The target is the C2 PI3K-type domain of mouse phosphatidylinositol 3-kinase C2 domain-containing subunit gamma.

Target sequence: LQSHLSFTVCSLHNVPETWAHSYKAFSFSCWLTYAGKKLCQVKSCRPLPVTKSFSLLVNWNEIINFPLEIKSLPRESMLVIKLFGIDSATHSTNLLAWTCLPLFPRQESVLGSRLFSVTLQSEPPIEMIAPGVWDGSQPSPLTLQIDFP

Starting nanobody, numbered sequentially along the chain: EVQLLESGGGEVQPGGSLRLSCAASGFTFSNSIMSWYRQAPGKQREWVSTIYSDGSTDYAESVKGRFTISRDNAKNTLYLQMSSLRAEDTAVYYCATDGWDDDDEFFTGNRRYWGQGTLVTVKP

Predicted complex (target, then binder):
Amino acid sequence: LQSHLSFTVCSLHNVPETWAHSYKAFSFSCWLTYAGKKLCQVKSCRPLPVTKSFSLLVNWNEIINFPLEIKSLPRESMLVIKLFGIDSATHSTNLLAWTCLPLFPRQESVLGSRLFSVTLQSEPPIEMIAPGVWDGSQPSPLTLQIDFP
Amino acid sequence: EVQLLESGGGEVQPGGSLRLSCAASGFTFSNSIMSWYRQAPGKQREWVSTIYSDGSTDYAESVKGRFTISRDNAKNTLYLQMSSLRAEDTAVYYCATDGWDDDDEFFTGNRRYWGQGTLVTVKP
């Protein structure tokens, strides 16, 4: 097991069509928090455009390294991830979605979880942004794939 | 608090060069996305260039090939090297960043910070 916290933010899946038209590129920022306080400086990625496969996705494959030893992390540590879009017209960065992921749920750890998936929350909710559920199935959630080696 | 202070503006002849600087404080500069905008008299503010945290760059078509954005993370300074200047480049130039609020876990809006601007005048 690694001594410092490191993971790869691989890809974002099920990007709404409306976002693909409104934003030229997408980026994320992430940090660790405990009791409302940041444990280290924020890490960010280069913005990348959405691409199309079976659905709209963004492939960062960005390795994130925090200068914190895993053994020194509080057990209630959270990984905060915020997703931003770069507005096609203004070139400003807009917050679109986010999540707070416990690193040690139920005294276990997400570390070592290959292809870990987390659903992002948005405002407005994804259901209002991506109204295309026509067959009675649930909307496809906005999902971030993470590799915790 | 986030502060951005531009400098280096002035008067220049057509075809000339200027280098703008933006001193930044109050945030983690090395993680930031930094941009230059400009506003000519009577016109809307327009995007000029952006430099991302990994050092990659993007430019408005009107300045591509003539302007170079750069950053010095050790000095918390953003630069814009302008060359082959033309009359239509006359504007107030602003540096900008979209700030990250370190303590705002519940923040749902975006924050954009601007400097006060530096005037570039290209004489006819």
């Amino acid at each position: 097991l690694q001594s410092h916290l490191s993971f790869t933010v691989c890809s974002l899946h099920n990007v709404p069509e409306t976002w693909a038209h409104s934003y030229k590129a997408f980026s994320f920022s992430c940090w660790l928090t405990y009791a409302g306080k940041k444990l280290c400086q924020v890490k960010s990625c280069r913005p990348l455009p959405v691409t199309k496969s079976f659905s709209l996705l963004v492939n960062w494959n960005e390795i994130i390294n925090f200068p914190l030893e895993i053994k020194s992390l509080p057990r209630e540590s959270m990984l905060v991830i915020k997703l931003f879009g770069i507005d096609s017209a203004t070139h400003s960065t807009n917050l679109l979605a986010w999540t707070c992921l416990p690193l040690f749920p139920r005294q276990e750890s997400v570390l070592g979880s290959r292809l870990f998936s987390v659903t992002l929350q948005s405002e407005p909710p994804i259901e209002m942004i991506a109204p295309g559920v026509w067959d009675g199935s649930q909307p496809s959630p906005l999902t971030l794939q993470i590799d915790f080696p | 608090e986030v502060q951005l202070l531009e400098s280096g503006g002035g008067e220049v002849q057509p075809g000339g060069s200027l280098r703008l600087s933006c001193a930044a404080s109050g945030f983690t500069f090395s993680n930031s996305i930094m941009s230059w905008y400009r506003q000519a008299p009577g016109k809307q503010r327009e995007w000029v260039s952006t430099i991302y945290s990994d050092g990659s760059t993007d430019y408005a078509e009107s300045v591509k090939g003539r302007f170079t954005i750069s950053r010095d993370n050790a000095k918390n300074t953003l630069y814009l090297q302008m060359s082959s200047l033309r009359a239509e480049d006359t504007a107030v130039y602003y540096c900008a960043t979209d700030g990250w609020d370190d303590d705002d876990e519940f923040f749902t809006g975006n924050r954009r910070y601007w400097g006060q601007g530096t005037l570039v005048t290209v004489k006819p």

Every structure and effect described here is computed, and none is measured.

## Ile33His and Phe107Pro

What happens when CDR1 takes Ile33His and CDR3 takes Phe107Pro? The predicted effect is slightly positive. Ile33 only grazes target Thr93, while histidine also brushes Ser27 and Ile86. Phe107 sits loosely near target Lys82 and Leu95, whereas the compact proline ring rests against Leu95. Either mutation could supply the gain, and this variant becomes the current lead.

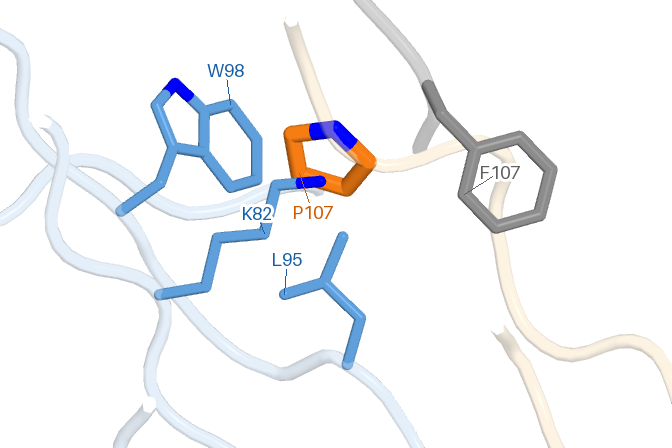
Phe107Pro, with the old side chain gray, the new one orange, and target Lys82, Leu95 and Trp98 blue. The close-ups each come from a single predicted structure, whose polar contacts are dashed; the text goes by what most predictions agree on, which may be fewer bonds.

## Thr28Ser, Asp98Asn and Gly109Met

How does Thr28Ser in CDR1 fare with Asp98Asn and Gly109Met in CDR3? This variant is expected to be a weaker binder. Position 28 skims target Gln41 either way. Asn98 keeps the hydrogen bond to the target's Thr93 backbone but loses Ser92, and Met109 finds no steady partner where glycine brushed target Leu95.

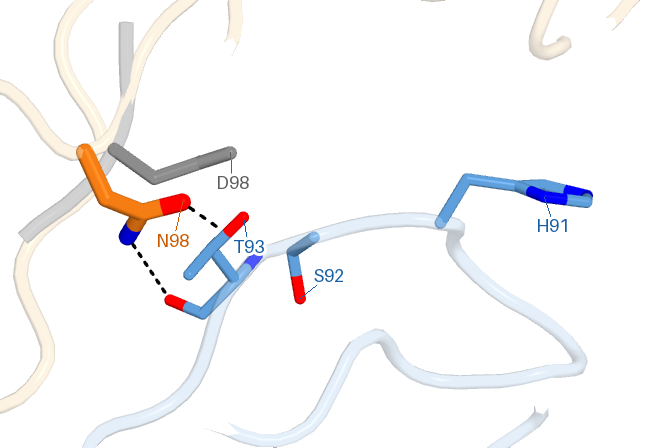
Asp98Asn beside target His91, Ser92 and Thr93.

## Asn31Tyr and Tyr52Phe

What about Asn31Tyr in CDR1 with Tyr52Phe in CDR2? Predicted binding is essentially unchanged. Tyr31 turns light contacts into packing against target Gln41 and Val42, and hydrogen-bonds to the latter's backbone, for no net gain. Phe52 covers target Pro47 and Ile86 as tyrosine does, suggesting that the ring matters more than its hydroxyl.

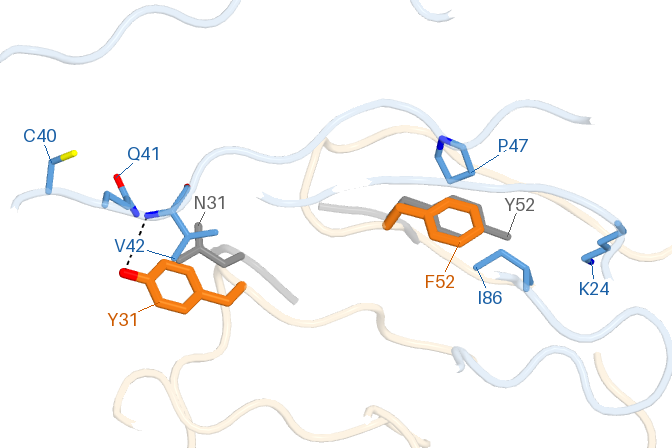
Asn31Tyr and Tyr52Phe with target Gln41, Val42, Pro47 and Ile86.

## Asp102Trp and Glu105Gln

What if CDR3 gives up negative charge through Asp102Trp and Glu105Gln? The predicted effect is neutral. Asp102 only grazes target Lys38; Trp102 hydrogen-bonds to it through its own backbone and spreads over target Ser29, Trp31 and Val42. Gln105 loses the packing against target Gly36, so gains and losses may cancel.

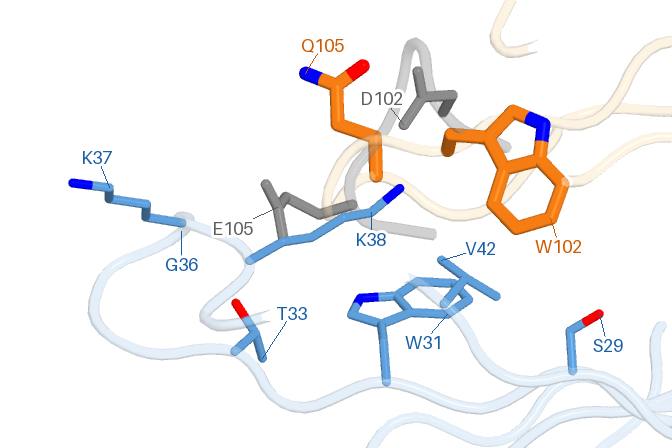
Asp102Trp and Glu105Gln near target Trp31, Gly36, Lys38 and Val42.

## Ser30Asn and Ser56Trp

Do Ser30Asn in CDR1 and Ser56Trp in CDR2 make a difference? Computed binding stays about level, although the nanobody shifts. Position 30 still skims target Gln41, and Trp56 leans on target Arg46 as serine did, so the large ring finds no new partner.

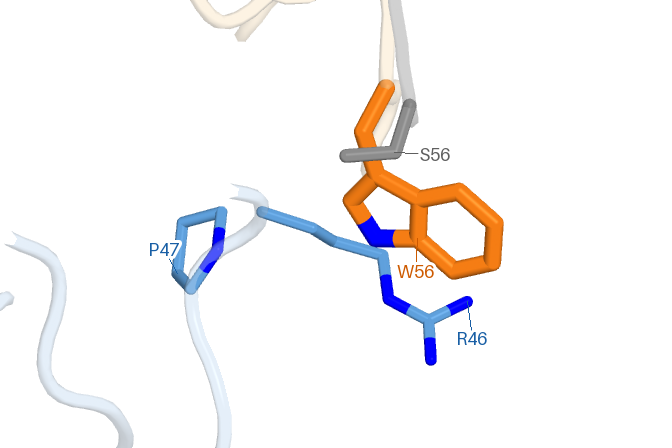
Ser56Trp beside target Arg46 and Pro47.

## His33Trp, Pro107Phe and Asn110Asp

What follows from His33Trp in CDR1 with Pro107Phe and Asn110Asp in CDR3? Together they are predicted to destabilize the complex. Trp33 presses on target Ser27, Pro47, Ile86 and Thr93, reaching further than histidine, but the pose shifts. Phe107 leaves target Leu95, and Asp110 loses both asparagine's packing against target Asn94 and its hydrogen bond to the Leu95 backbone. These losses may outweigh the added packing.

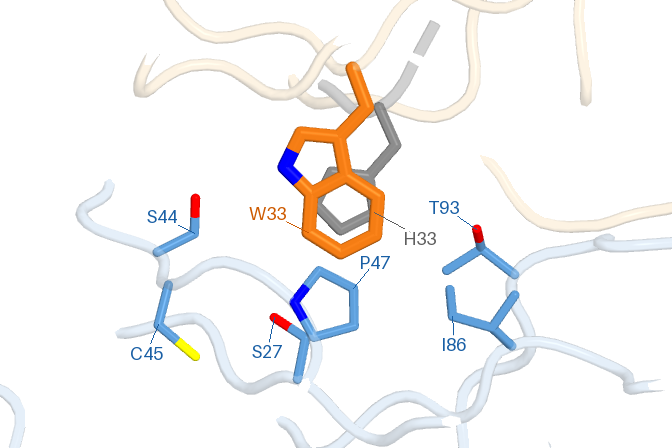
His33Trp among target Ser27, Pro47, Ile86 and Thr93.

## Ser53Ala, Asp54Gln and Phe106Glu

How do Ser53Ala and Asp54Gln in CDR2 combine with Phe106Glu in CDR3? They are predicted to boost binding greatly, and all enter the current lead. Ala53 stays loosely near target Ser44. Gln54 gives up a salt bridge to target Arg46 but lies along both Cys45 and Arg46. Glu106 trades packing against target Cys100 for glancing contact with Trp31 and Lys82, whose positive charge may suit it. These contacts do not readily explain so large a gain.

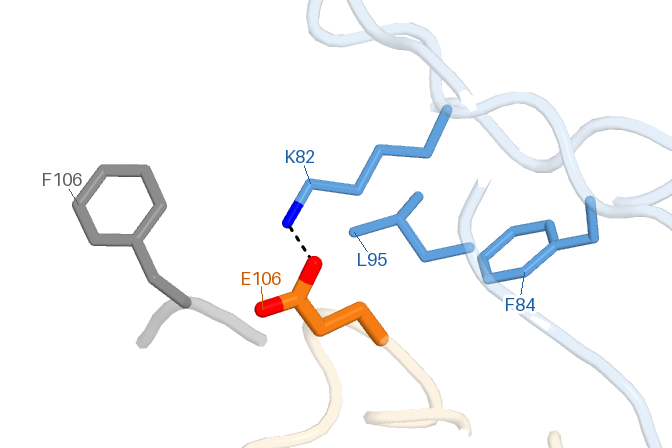
Phe106Glu near target Lys82, Phe84 and Leu95, with the old binder laid onto the new pose.

## Tyr52Phe and Asp98Asn

What do the conservative mutations Tyr52Phe and Asp98Asn do together? Their predicted effect is negative. Both positions keep their partners, though binder Arg112 loses target Ser92. Asn98 has now appeared in two losing variants, while Phe52 was also part of a neutral one. That hints that the aspartate matters, without isolating it.

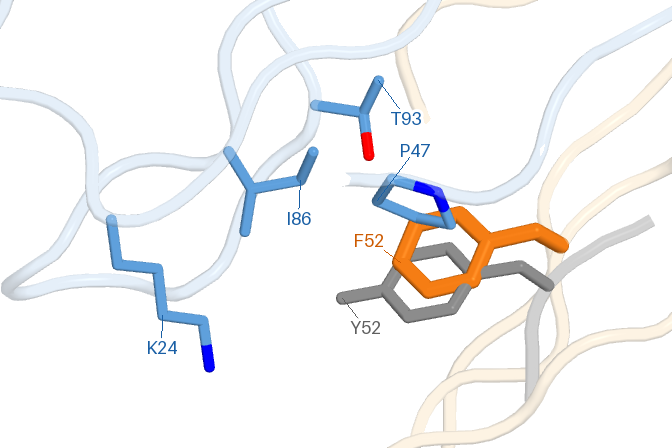
Tyr52Phe with target Lys24, Pro47, Ile86 and Thr93.

## His33Ile and Asp98Pro

And if the reversion His33Ile accompanies Asp98Pro? The pair is predicted to diminish binding sharply, and the nanobody cannot be placed reliably. In the current lead, both positions contact target Thr93. Proline lacks aspartate's hydrogen-bonding side chain and constrains the backbone, which could disrupt the start of CDR3.

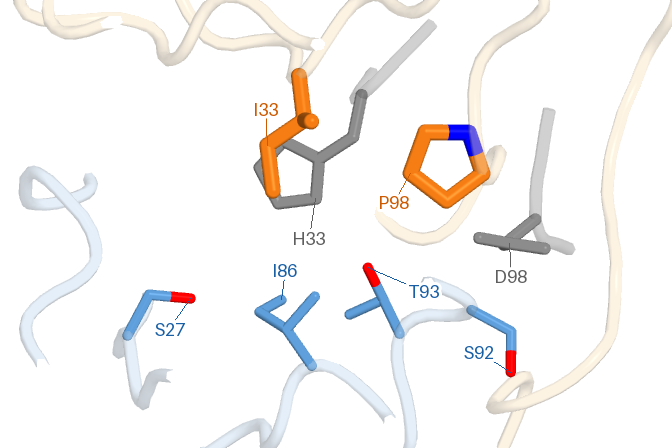
Asp98Pro and His33Ile near target Ser27, Ile86, Ser92 and Thr93.

## Ser56Glu and Glu105Thr

What if a negative charge moves from CDR3 to CDR2, through Ser56Glu and Glu105Thr? The predicted effect is probably negative. Glu56 turns a light touch on target Arg46 into a salt bridge, while Thr105 loses a faint contact with target Lys38. The new bridge may not repay the cost of stripping water from its charges.

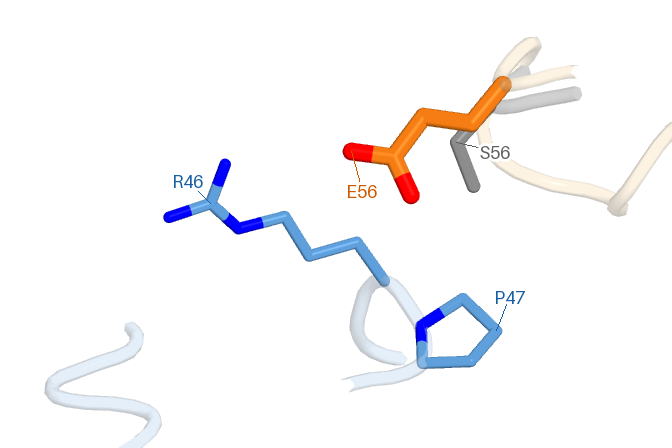
Ser56Glu beside target Arg46 and Pro47.

## His33Thr, Gln54Ile and Asp58Glu

How does the complex respond to His33Thr with Gln54Ile and Asp58Glu in CDR2? This variant is expected to be a far weaker binder, and no trustworthy pose emerges. The mutations put at risk His33's contact with target Thr93, Gln54's with Cys45 and Arg46, and Asp58's salt bridge to target Lys24. Glutamate keeps the charge but changes its reach; blame cannot be apportioned.

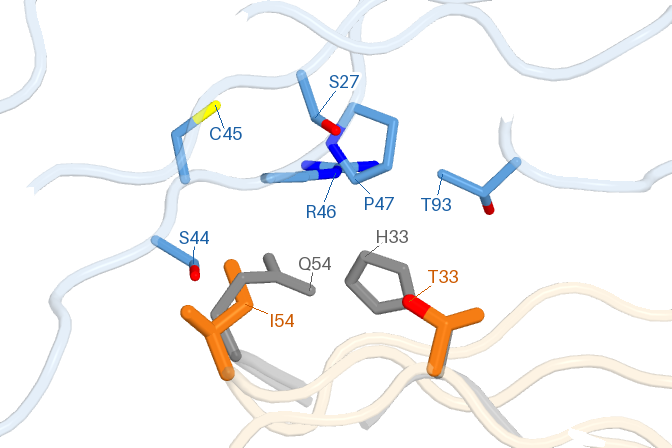
Gln54Ile and His33Thr with target Ser27, Cys45, Arg46 and Thr93.

## Asn31Arg, His33Gln and Asp58Tyr

What comes of Asn31Arg and His33Gln in CDR1, together with Asp58Tyr? They are predicted to destabilize the complex severely, leaving its geometry uncertain. Tyrosine cannot reproduce the salt bridge to target Lys24, and the CDR1 mutations may disturb packing against target Val42 and Thr93.

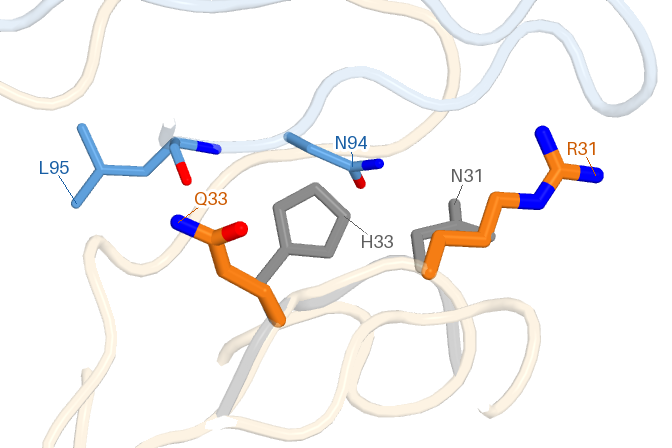
His33Gln and Asn31Arg with target Asn94 and Leu95, the old binder overlaid on the new pose.

## Asn31Phe and Glu105Trp

What do the aromatic rings of Asn31Phe and Glu105Trp bring? Predicted binding hardly moves. Phe31 keeps target Val42 and adds Ser29. Where glutamate only brushed target Lys38, Trp105 hydrogen-bonds to target Thr33 and nestles against Gly36, Met78 and Cys100. Again, a larger footprint brings no evident benefit.

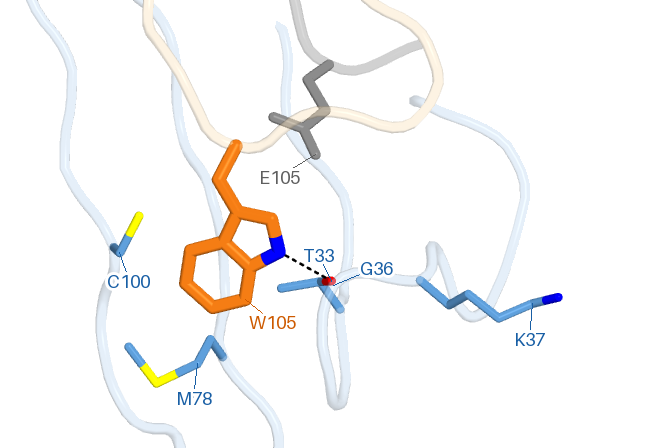
Glu105Trp near target Thr33, Gly36, Met78 and Cys100, the old binder overlaid on the new pose.

## His33Ile, Ala53Ser and Gln54Asp

What if His33Ile, Ala53Ser and Gln54Asp restore the starting residues? The predicted effect is strongly negative. Ile33 still meets target Thr93, and Ser53 and Asp54 gain hydrogen bonds to target Ser44 and the Arg46 backbone. However, the pose shifts, position 54 leaves target Cys45, and binder Tyr52 loses target Ile86. Glu106 is still present, so it seems unable to sustain the earlier gain without at least one of the residues replaced here.

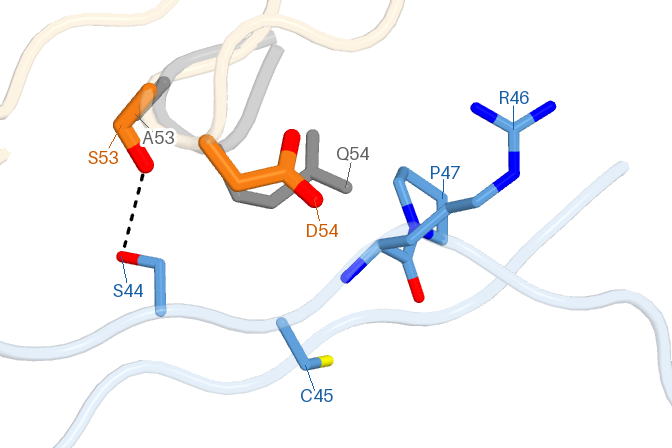
Gln54Asp and Ala53Ser along target Ser44, Cys45, Arg46 and Pro47.

## Tyr52Ile and Glu105Gln

How do Tyr52Ile and Glu105Gln fare? They are predicted to diminish binding greatly, with no dependable placement of the nanobody. Glu105 only skims target Lys38, and glutamine there appeared in a neutral variant. The likelier cause is at position 52, where branched isoleucine may not replace a flat ring against target Pro47 and Ile86.

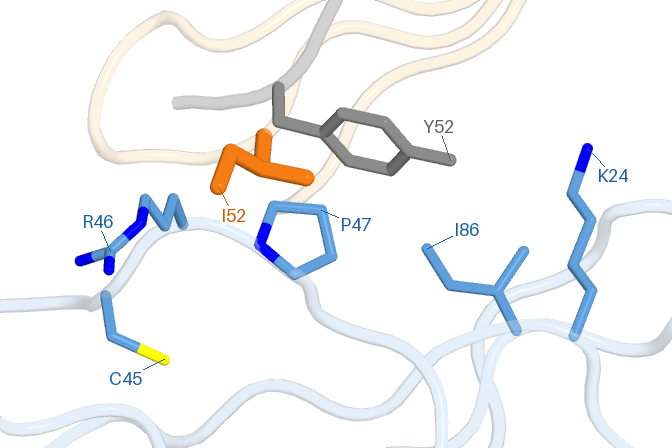
Tyr52Ile near target Lys24, Arg46, Pro47 and Ile86.

## Pro107Phe and Gly109Leu

What happens when CDR3 takes Pro107Phe and Gly109Leu? The pair is predicted to stabilize the complex, and both are kept. Phe107 loses proline's faint contacts with target Phe84 and Leu95, but Leu109 settles against Leu95, where glycine offered no side chain. Binder Asp101 and Asp102 also gain salt bridges to target Lys38 and Lys82, and Trp100 reaches target Trp31. Leucine packing is a plausible contributor, though methionine at 109 found no such fit in an earlier combination.

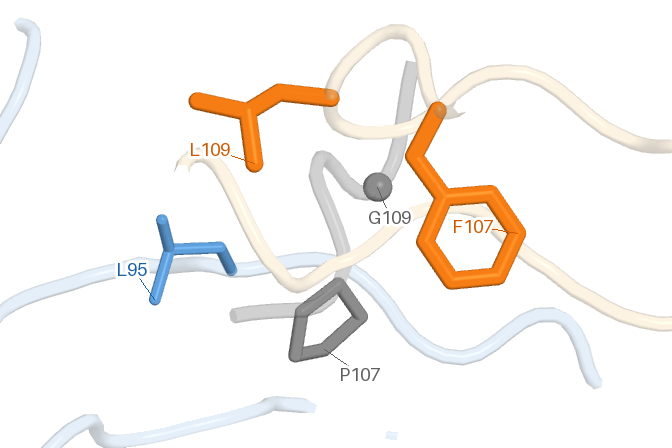
Gly109Leu and Pro107Phe beside target Leu95, the old binder overlaid on the new pose.

## What the target wants

This last variant is the best overall and is expected to be a far stronger binder than the start. It carries Ile33His, Ser53Ala, Asp54Gln, Phe106Glu and Gly109Leu, with position 107 back at phenylalanine.

Final sequence: EVQLLESGGGEVQPGGSLRLSCAASGFTFSNSHMSWYRQAPGKQREWVSTIYAQGSTDYAESVKGRFTISRDNAKNTLYLQMSSLRAEDTAVYYCATDGWDDDDEEFTLNRRYWGQGTLVTVKP

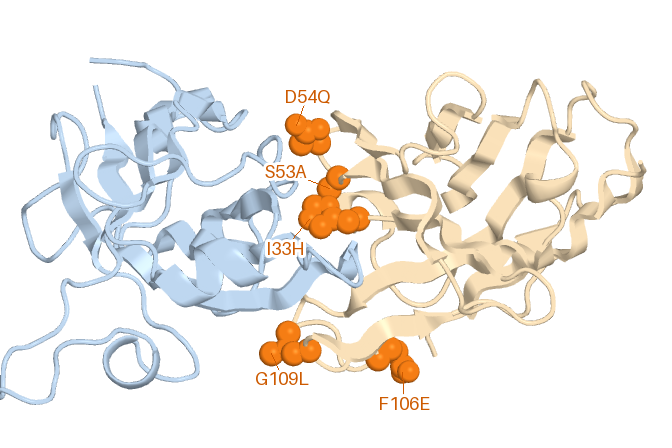
The whole final complex, with the target pale blue, the binder pale orange and side chains that differ from the start as orange spheres.

In CDR1 and CDR2, the predictions favor an aromatic ring at 52 against target Pro47 and Ile86, and His33, Ala53 and Gln54 as a group, facing target Thr93 and the stretch from Ser44 to Arg46. They also favor keeping Asp58 opposite target Lys24, although it never changes alone. Framework Tyr37 and Trp47 hold target Thr90 and His91 but are untested.

In CDR3, they favor Asp98 and Asn110 as polar partners for the target backbone at Thr93 and Leu95, with hydrophobic Leu109 alongside. Binder Trp100 covers target Trp31, Val42 and Phe84, while the aspartates at 101 to 103 pair with target Lys38 and Lys82.

The predictions disfavor combinations that remove the ring at 52 or replace His33, Asp58, Asp98 or Asn110. Extra aromatic bulk at 31, 56, 102 or 105 brings no evident gain, and a new hydrogen bond or salt bridge does not by itself promise stronger predicted binding.